The target was a response regulatory domain-containing protein from Hyphomicrobiales, and the binder was a 65-residue minibinder.

Target sequence: MNIQSILVVDDDENDQFICEYTIRKYDPSIRILKAFDGSEALDILHRETPDAIILDINMPVMNGFEFLDRYAEEFEVHAPVVAMLTSSHLGKDRERAMQYSFVKSYFEKPLQADHLRIMAELLDE

Starting binder, the first reference: MTRMEKIEFRMNNVSDKELLALTKKYSKELMEEIIRDTPDMFGGDKMAELYAKFFRIILEKKKAQ

Structure prediction before any mutation:
Amino acid sequence: MNIQSILVVDDDENDQFICEYTIRKYDPSIRILKAFDGSEALDILHRETPDAIILDINMPVMNGFEFLDRYAEEFEVHAPVVAMLTSSHLGKDRERAMQYSFVKSYFEKPLQADHLRIMAELLDE
Amino acid sequence: MTRMEKIEFRMNNVSDKELLALTKKYSKELMEEIIRDTPDMFGGDKMAELYAKFFRIILEKKKAQ
């Protein structure tokens, strides 16, 4: 099953561009939505639901966990695949992220084609 | 200040500390691939051109060390 749209949530301009580059290289037909903090991400999600969300934890204003809490509490329908993409491998962060039912995977930066392949497989489930 | 102006300022003012952090975070091979492929994949996108230019400056500064 093909991913048709991905929302990338990350405050870092370089990480956002690397994600965009990697997604386009993987499948140029995927529509890419961008949010540079958790609040902007929530605004987008109120208008549409992507097939997948790629979410960084460490963001100013509203970090990734604050976003996950709000997304869980305020939305009845969630993207079928939310993948964490982070620079850190703290076991507590992985355990916490995976407690949200819509969080399906936890990846280390930078985004790679294998990560997208895994997300596409999860979307089929 | 616009996003483009902010990125241009960063490019001209990269500290040694920032250089180390970026080169630790992004492999040389990844940055080289992006620099090479961006014109074909993102042709005409000024933001993409700036990001690729930023990575080029990072690699050039690292090489000079």

All structures were modelled, and whether a mutation strengthened, weakened or left binding unchanged was judged by computation, not measured.

The first candidate carried Tyr51Pro, in helix 4 of the binder. Tyr51 hydrogen-bonded to the target's Glu13 and lay against Glu13 and Phe17. Binding to the target under Tyr51Pro was predicted to be preserved, and the reference was kept. Pro51 still rested on Phe17, while the binder's Ile7 moved against Glu13. That replacement contact may have offset the lost hydrogen bond, although proline is usually a poor fit within a helix.

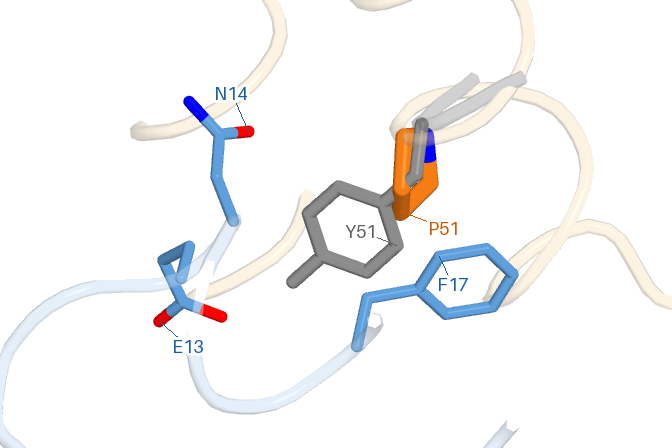
Tyr51Pro in close-up, with the old side chain gray, the new one orange and the target's Glu13, Asn14 and Phe17 blue. Here and below, any dashes link polar atoms that lie close in one sampled model; the description keeps to bonds found in a majority of the models.

Next came Tyr26Lys, in a binder loop. Tyr26 lay against the target's Asn14, Asp15 and Ile18 and hydrogen-bonded to Asp15. For the binder in complex with the target, the Tyr26Lys variant was predicted to be a strongly affinity-reducing change, and it was not adopted. The model gave no reliable placement for the complex, so new contacts could not be read. A positive charge near Asp15 apparently could not stand in for the aromatic ring and its hydroxyl.

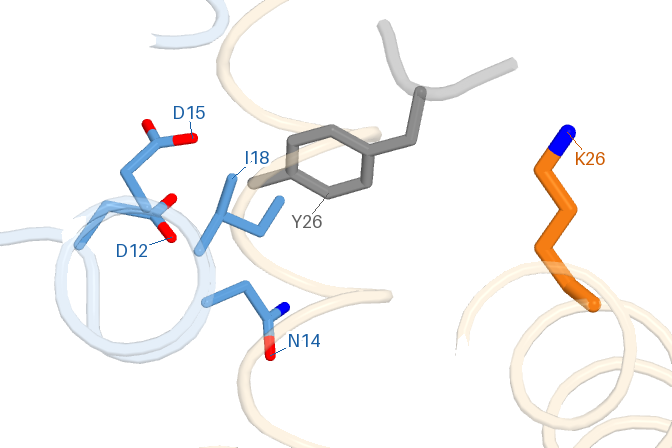
Tyr26Lys, laid onto the earlier design's pose, with the target's Asp12, Asn14, Asp15 and Ile18.

Lys25Tyr altered helix 2 of the binder. Lys25 formed salt bridges with the target's Asp12 and Asp15, though it also sat near the like-charged Lys109. Following Lys25Tyr, the complex with the target was predicted to be less stable, and the reference stood. Tyr25 turned to the target's Ser87 and Lys109, and the binder's Leu30 lost its contact with Ile18. Tyrosine carries no positive charge to pair with the two aspartates, which probably outweighed relief from Lys109.

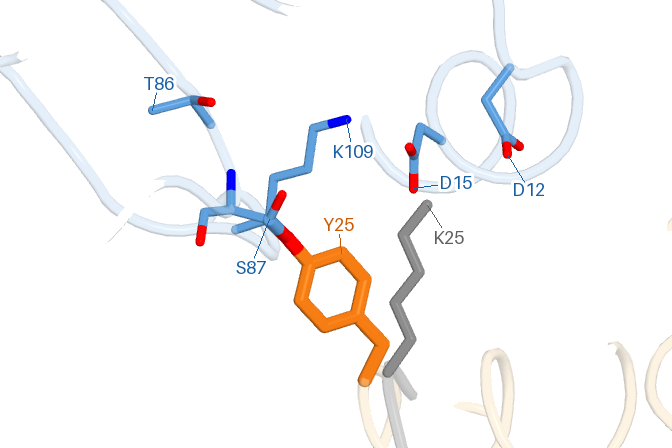
Lys25Tyr, with the target's Asp12, Asp15, Thr86, Ser87 and Lys109.

Another candidate combined Ile34Ala in helix 3 with Phe55Lys in helix 4. Ile34 rested on the target's Phe17 and Tyr21, and Phe55 on Asn14 and Ile18. Binding to the target under the pair was predicted to be severely impaired, and neither mutation was kept. No trustworthy arrangement of the complex emerged. Both mutations removed nonpolar bulk from a largely nonpolar area, a plausible cause, but their separate effects could not be told apart.

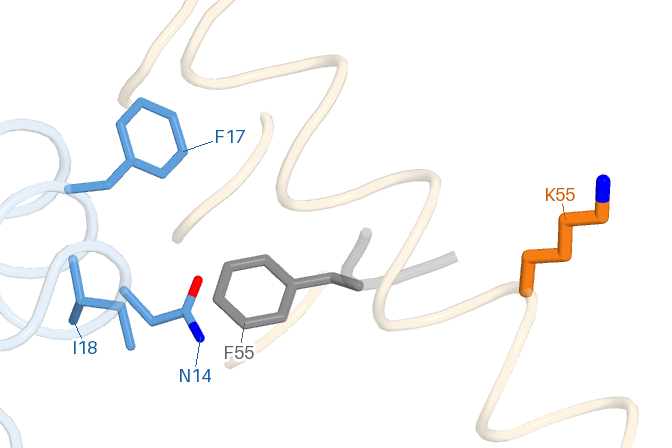
Phe55Lys, laid onto the earlier design's pose, with the target's Asn14, Phe17 and Ile18.

Ala21Lys in helix 2 and Gly43Pro in a loop were then introduced together. Neither original residue had a lasting contact with the target. For the binder in complex with the target, the double variant was predicted to be an affinity-enhancing change, and both mutations were carried into the new reference. Lys21 and Pro43 made no lasting target contact either, so the interface did not explain the gain. Proline can stiffen a loop, but whether that mattered, or which mutation helped, was left open.

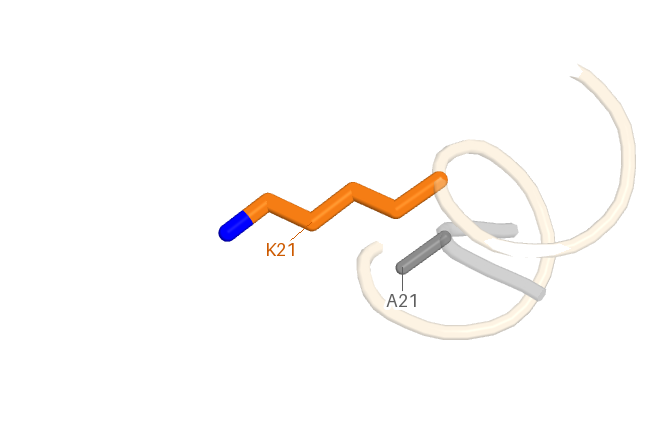
Ala21Lys, with no target residue close enough to be drawn.

On this new reference, Arg3Lys in helix 1 was paired with Phe42Ala in a loop. Arg3 lay against the target's Glu13 and formed a salt bridge with it; Phe42 covered Phe17, Glu20, Tyr21 and Arg24. Following the two mutations, the complex with the target was predicted to be less stable, and the reference did not change. Lys3 still touched Glu13 but without the salt bridge, and Ala42 reached nothing. The binder's Asp37 gained a salt bridge with the target's Lys25, evidently not enough to compensate. Loss of the large ring was a likely contributor, though the pairing prevented a firm assignment.

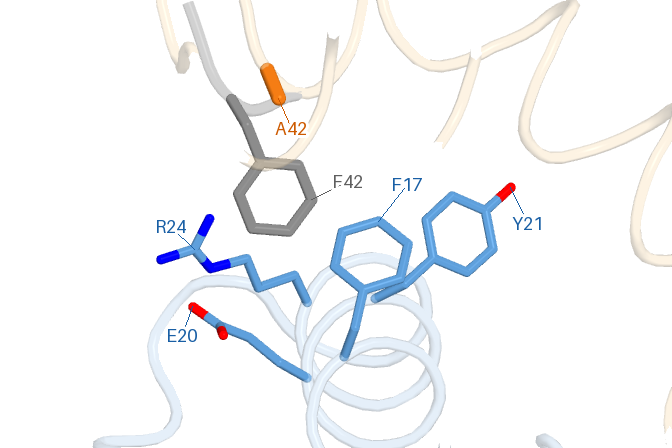
Phe42Ala, with the target's Phe17, Glu20, Tyr21 and Arg24.

Glu33Tyr changed helix 3. Glu33 formed a salt bridge with the target's Lys25, and it both hydrogen-bonded to and lay against Tyr21. Binding to the target under Glu33Tyr was predicted to be severely impaired, so the mutation was dropped. The complex could not be modelled with confidence. The likely reason was the loss of the negative charge that had faced Lys25.

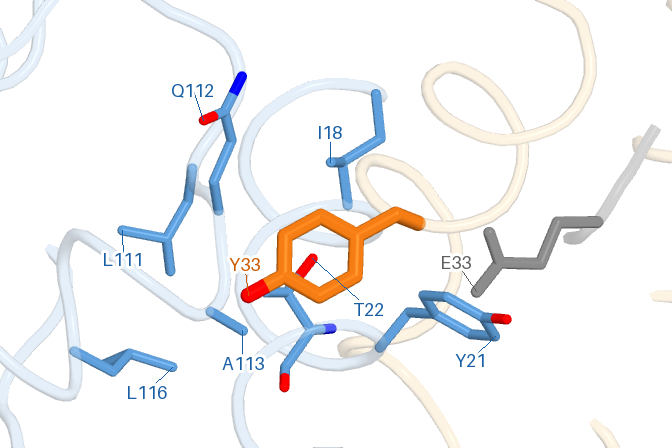
Glu33Tyr, laid onto the earlier design's pose, with the target's Ile18, Tyr21, Thr22, Leu111, Gln112, Ala113 and Leu116.

Leu30Phe, also in helix 3, tested a larger nonpolar side chain. Leu30 nestled against the target's Ile18 and Pro110. For the binder in complex with the target, the Leu30Phe variant was predicted to be an affinity-reducing change, and Leu30 was retained. Phe30 kept both contacts, but the binder's Tyr26 moved off Asn14 and Asp15 and onto Pro110. The bulkier ring may have displaced this neighboring tyrosine.

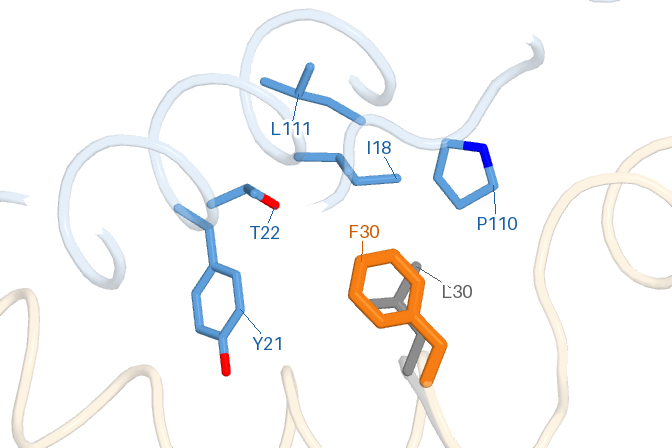
Leu30Phe, with the target's Ile18, Tyr21, Thr22, Pro110 and Leu111.

Position 51 was revisited with Tyr51Trp. The tyrosine still hydrogen-bonded to the target's Glu13 and rested on Glu13 and Phe17. Following Tyr51Trp, the complex with the target was predicted to be equally stable, and the reference remained in place. Trp51 covered Glu13, Asn14 and Phe17 without the hydrogen bond. Nearby, Arg10 of the binder gained a hydrogen bond to Asn14, while Phe54 and Phe55 left that residue. The wider aromatic surface may have balanced the lost polar contact.

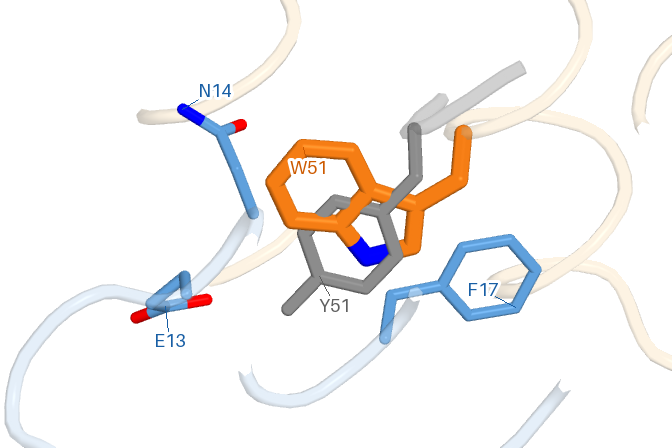
Tyr51Trp, with the target's Glu13, Asn14 and Phe17.

Phe42Val then tested the loop position by itself. Phe42 spanned the target's Phe17, Glu20, Tyr21 and Arg24. Binding to the target under Phe42Val was predicted to be severely impaired, and the mutation was rejected. Val42 touched only Arg24. Elsewhere, the binder's Asp37 no longer lay against Tyr21, and Tyr51 lost its hydrogen bond to Glu13. Valine was probably too small to cover the surface that phenylalanine had filled.

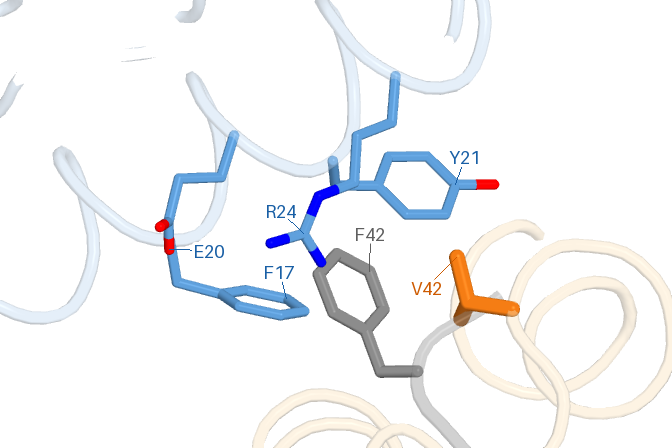
Phe42Val, with the target's Phe17, Glu20, Tyr21 and Arg24.

The following candidate joined Tyr26Phe in the loop to Phe54Ser in helix 4. Tyr26 contacted the target's Asn14, Asp15 and Ile18, with a hydrogen bond to Asp15; Phe54 lay against Asn14. For the binder in complex with the target, the double variant was predicted to be a strongly affinity-reducing change, and the reference was unaltered. Phe26 kept Asn14 and Ile18 but lost Asp15, and Ser54 had only a marginal contact with Asn14. Without a hydroxyl, Phe26 could not restore the hydrogen bond, a likely part of the loss, though Phe54Ser may also have contributed.

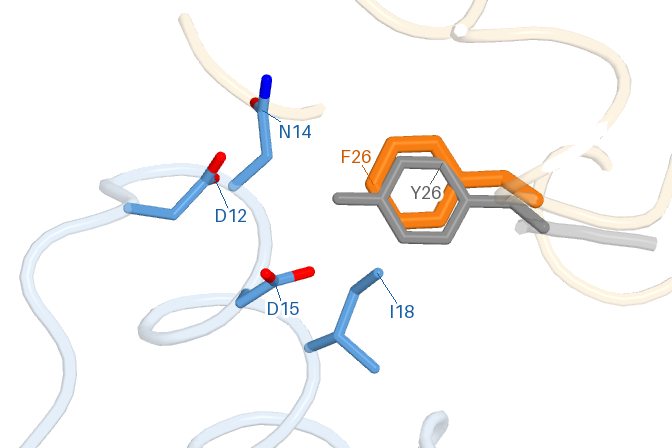
Tyr26Phe, with the target's Asp12, Asn14, Asp15 and Ile18.

Ile34Leu made a conservative change in helix 3. Ile34 sat against the target's Phe17 and Tyr21. Following Ile34Leu, the complex with the target was predicted to be equally stable, and isoleucine stayed in the reference. Leu34 touched Ile18 and Tyr21, while the binder's Thr38 and Phe55 moved onto Phe17. The two side chains are similar in size and both nonpolar, which probably explained the tolerance.

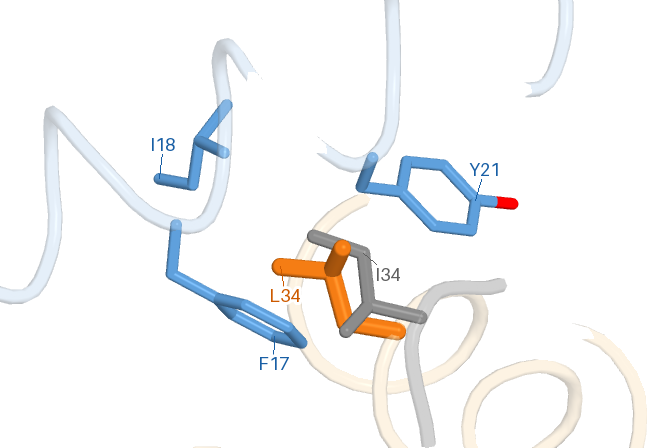
Ile34Leu, with the target's Phe17, Ile18 and Tyr21.

Glu33Trp returned to the acidic position in helix 3. Glu33 held its salt bridge with the target's Lys25 and its hydrogen bond and close contact with Tyr21. Binding to the target under Glu33Trp was predicted to be severely impaired, and glutamate was retained. Again the modelled complex was unreliable. As with tyrosine, an uncharged aromatic could not supply the salt bridge to Lys25.

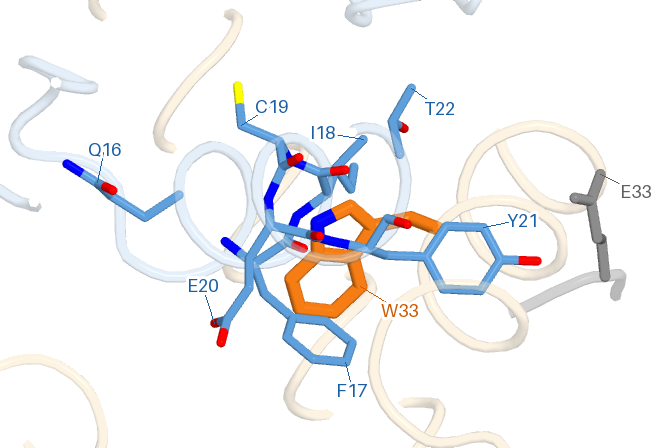
Glu33Trp, laid onto the earlier design's pose, with the target's Gln16, Phe17, Ile18, Cys19, Glu20, Tyr21 and Thr22.

Tyr51His was tried in helix 4, where the tyrosine hydrogen-bonded to the target's Glu13 and lay against Glu13 and Phe17. For the binder in complex with the target, the Tyr51His variant was predicted to be an affinity-enhancing change, and His51 joined the reference. The new ring still covered Glu13 and Phe17, but the hydrogen bond was gone, and the binder's Glu33 lost its contacts with Tyr21. The retained coverage fitted a tolerated change; the listed contacts did not explain the gain.

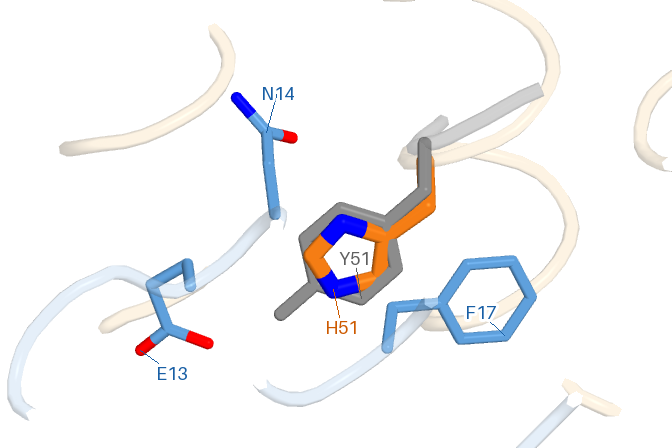
Tyr51His, with the target's Glu13, Asn14 and Phe17.

With that reference, Tyr26His was examined in the loop. Tyr26 touched the target's Asn14, Asp15 and Ile18 and hydrogen-bonded to Asp15. Following Tyr26His, the complex with the target was predicted to be less stable, and tyrosine remained. His26 kept the hydrogen bond and its contact with Ile18 but lost Asn14, and the binder's Leu30 came away from Ile18. The smaller ring probably covered too little of this patch.

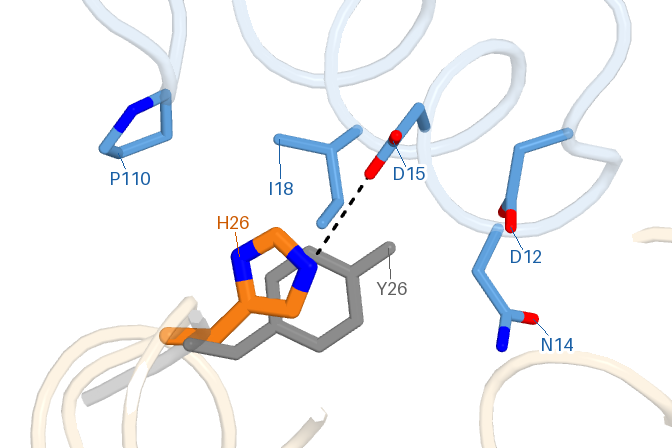
Tyr26His, with the target's Asp12, Asn14, Asp15, Ile18 and Pro110.

Arg10Lys was placed in helix 1. Arg10 made only glancing contact with the target's Asp12 and Asn14. Binding to the target under Arg10Lys was predicted to be preserved, and arginine was kept. Lys10 grazed Asn14 alone. The swap retained the positive charge at a weakly engaged position, which may be why it mattered little.

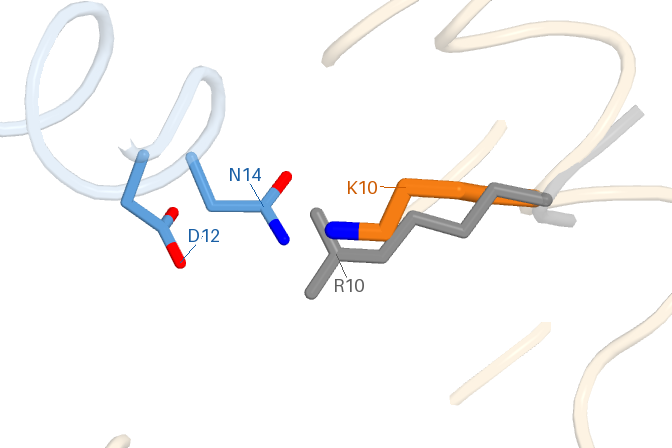
Arg10Lys, with the target's Asp12 and Asn14.

Phe42Arg put a charge on the loop, where the phenylalanine covered the target's Phe17, Glu20, Tyr21 and Arg24. For the binder in complex with the target, the Phe42Arg variant was predicted to be an affinity-reducing change, and it was set aside. Arg42 gained a salt bridge with Glu20 but sat close to the like-charged Arg24 and lost Phe17 and Tyr21. The new ion pair probably did not repay the lost aromatic coverage.

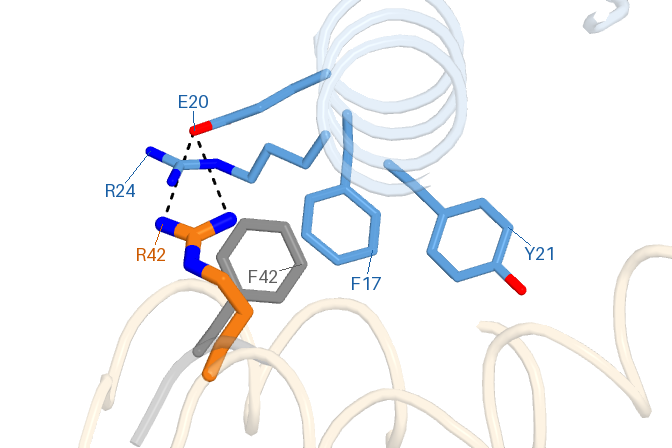
Phe42Arg, with the target's Phe17, Glu20, Tyr21 and Arg24.

A further candidate combined Phe42His with His51Leu. Phe42 covered the same four target residues, and His51 lay against Glu13 and Phe17. Following both mutations, the complex with the target was predicted to be equally stable, and the reference was left alone. His42 kept Phe17, Glu20 and Arg24, adding a hydrogen bond to Arg24; Leu51 kept Glu13 and Phe17. Much of the original coverage survived, a likely reason for the balance, although opposing effects could have been hidden.

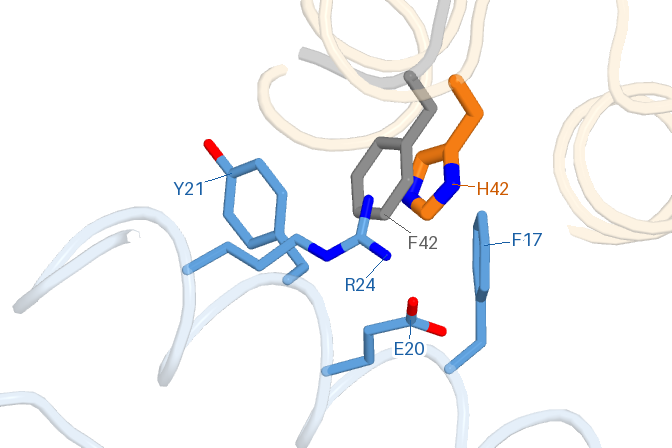
Phe42His, with the target's Phe17, Glu20, Tyr21 and Arg24.

Ile7Tyr altered helix 1, where Ile7 rested on the target's Glu13. Binding to the target under Ile7Tyr was predicted to be improved, and Tyr7 entered the reference. It lay against Glu13 and Asn14 and hydrogen-bonded to Asn14, while the binder's Phe54 lost its contact with Asn14. Tyrosine's added reach and polar hydroxyl plausibly suited this polar edge better than isoleucine.

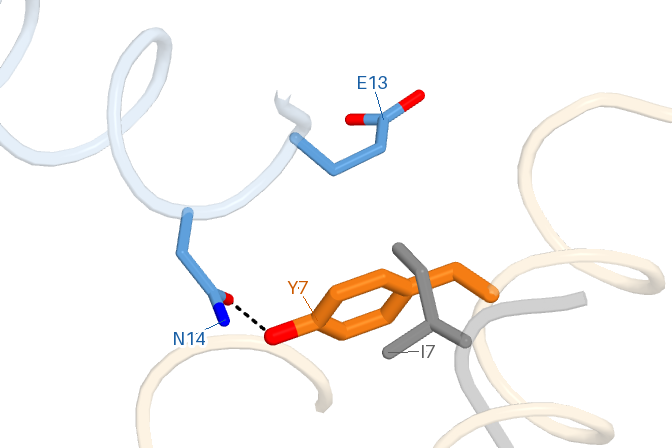
Ile7Tyr, with the target's Glu13 and Asn14.

This last reference was the overall best, predicted to bind far better than the start. It carried Ile7Tyr, Ala21Lys, Gly43Pro and Tyr51His.

Final binder: MTRMEKYEFRMNNVSDKELLKLTKKYSKELMEEIIRDTPDMFPGDKMAELHAKFFRIILEKKKAQ

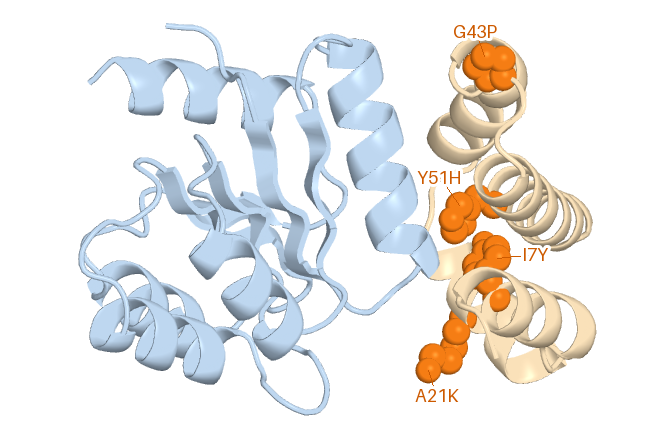
The whole final complex, with the target pale blue, the binder pale orange and the side chains that differ from the start shown as orange spheres.

The predictions favored a binder that matched the mixed character of this target surface. Around the target's Phe17, Tyr21 and Arg24, position 42 called for a broad ring: phenylalanine served well, and histidine was tolerated alongside His51Leu. Valine and arginine were unfavorable, as was alanine when paired with Arg3Lys. At position 34, isoleucine and leucine were interchangeable; alanine remained doubtful because it was tested only with Phe55Lys. Leu30 suited Ile18 and Pro110 better than phenylalanine did.

Charge mattered at the edges. Position 33 favored glutamate facing the target's Lys25, not tyrosine or tryptophan, and position 25 favored lysine facing Asp12 and Asp15 over tyrosine. Tyr26 seemed to need both its ring and its hydrogen bond to Asp15: lysine and histidine each fell short, and so did phenylalanine, though only in company with Phe54Ser.

Near Glu13 and Asn14, tyrosine was favored at position 7. Position 51 was more permissive, with histidine preferred over tyrosine, while Arg10 could become lysine at little predicted cost. Lys21 and Pro43 were worth keeping as a pair, but their separate value was unknown. The main things to avoid were undersized side chains over Phe17 and Tyr21, loss of the charges that paired with Lys25 or the aspartates, and added bulk at position 30.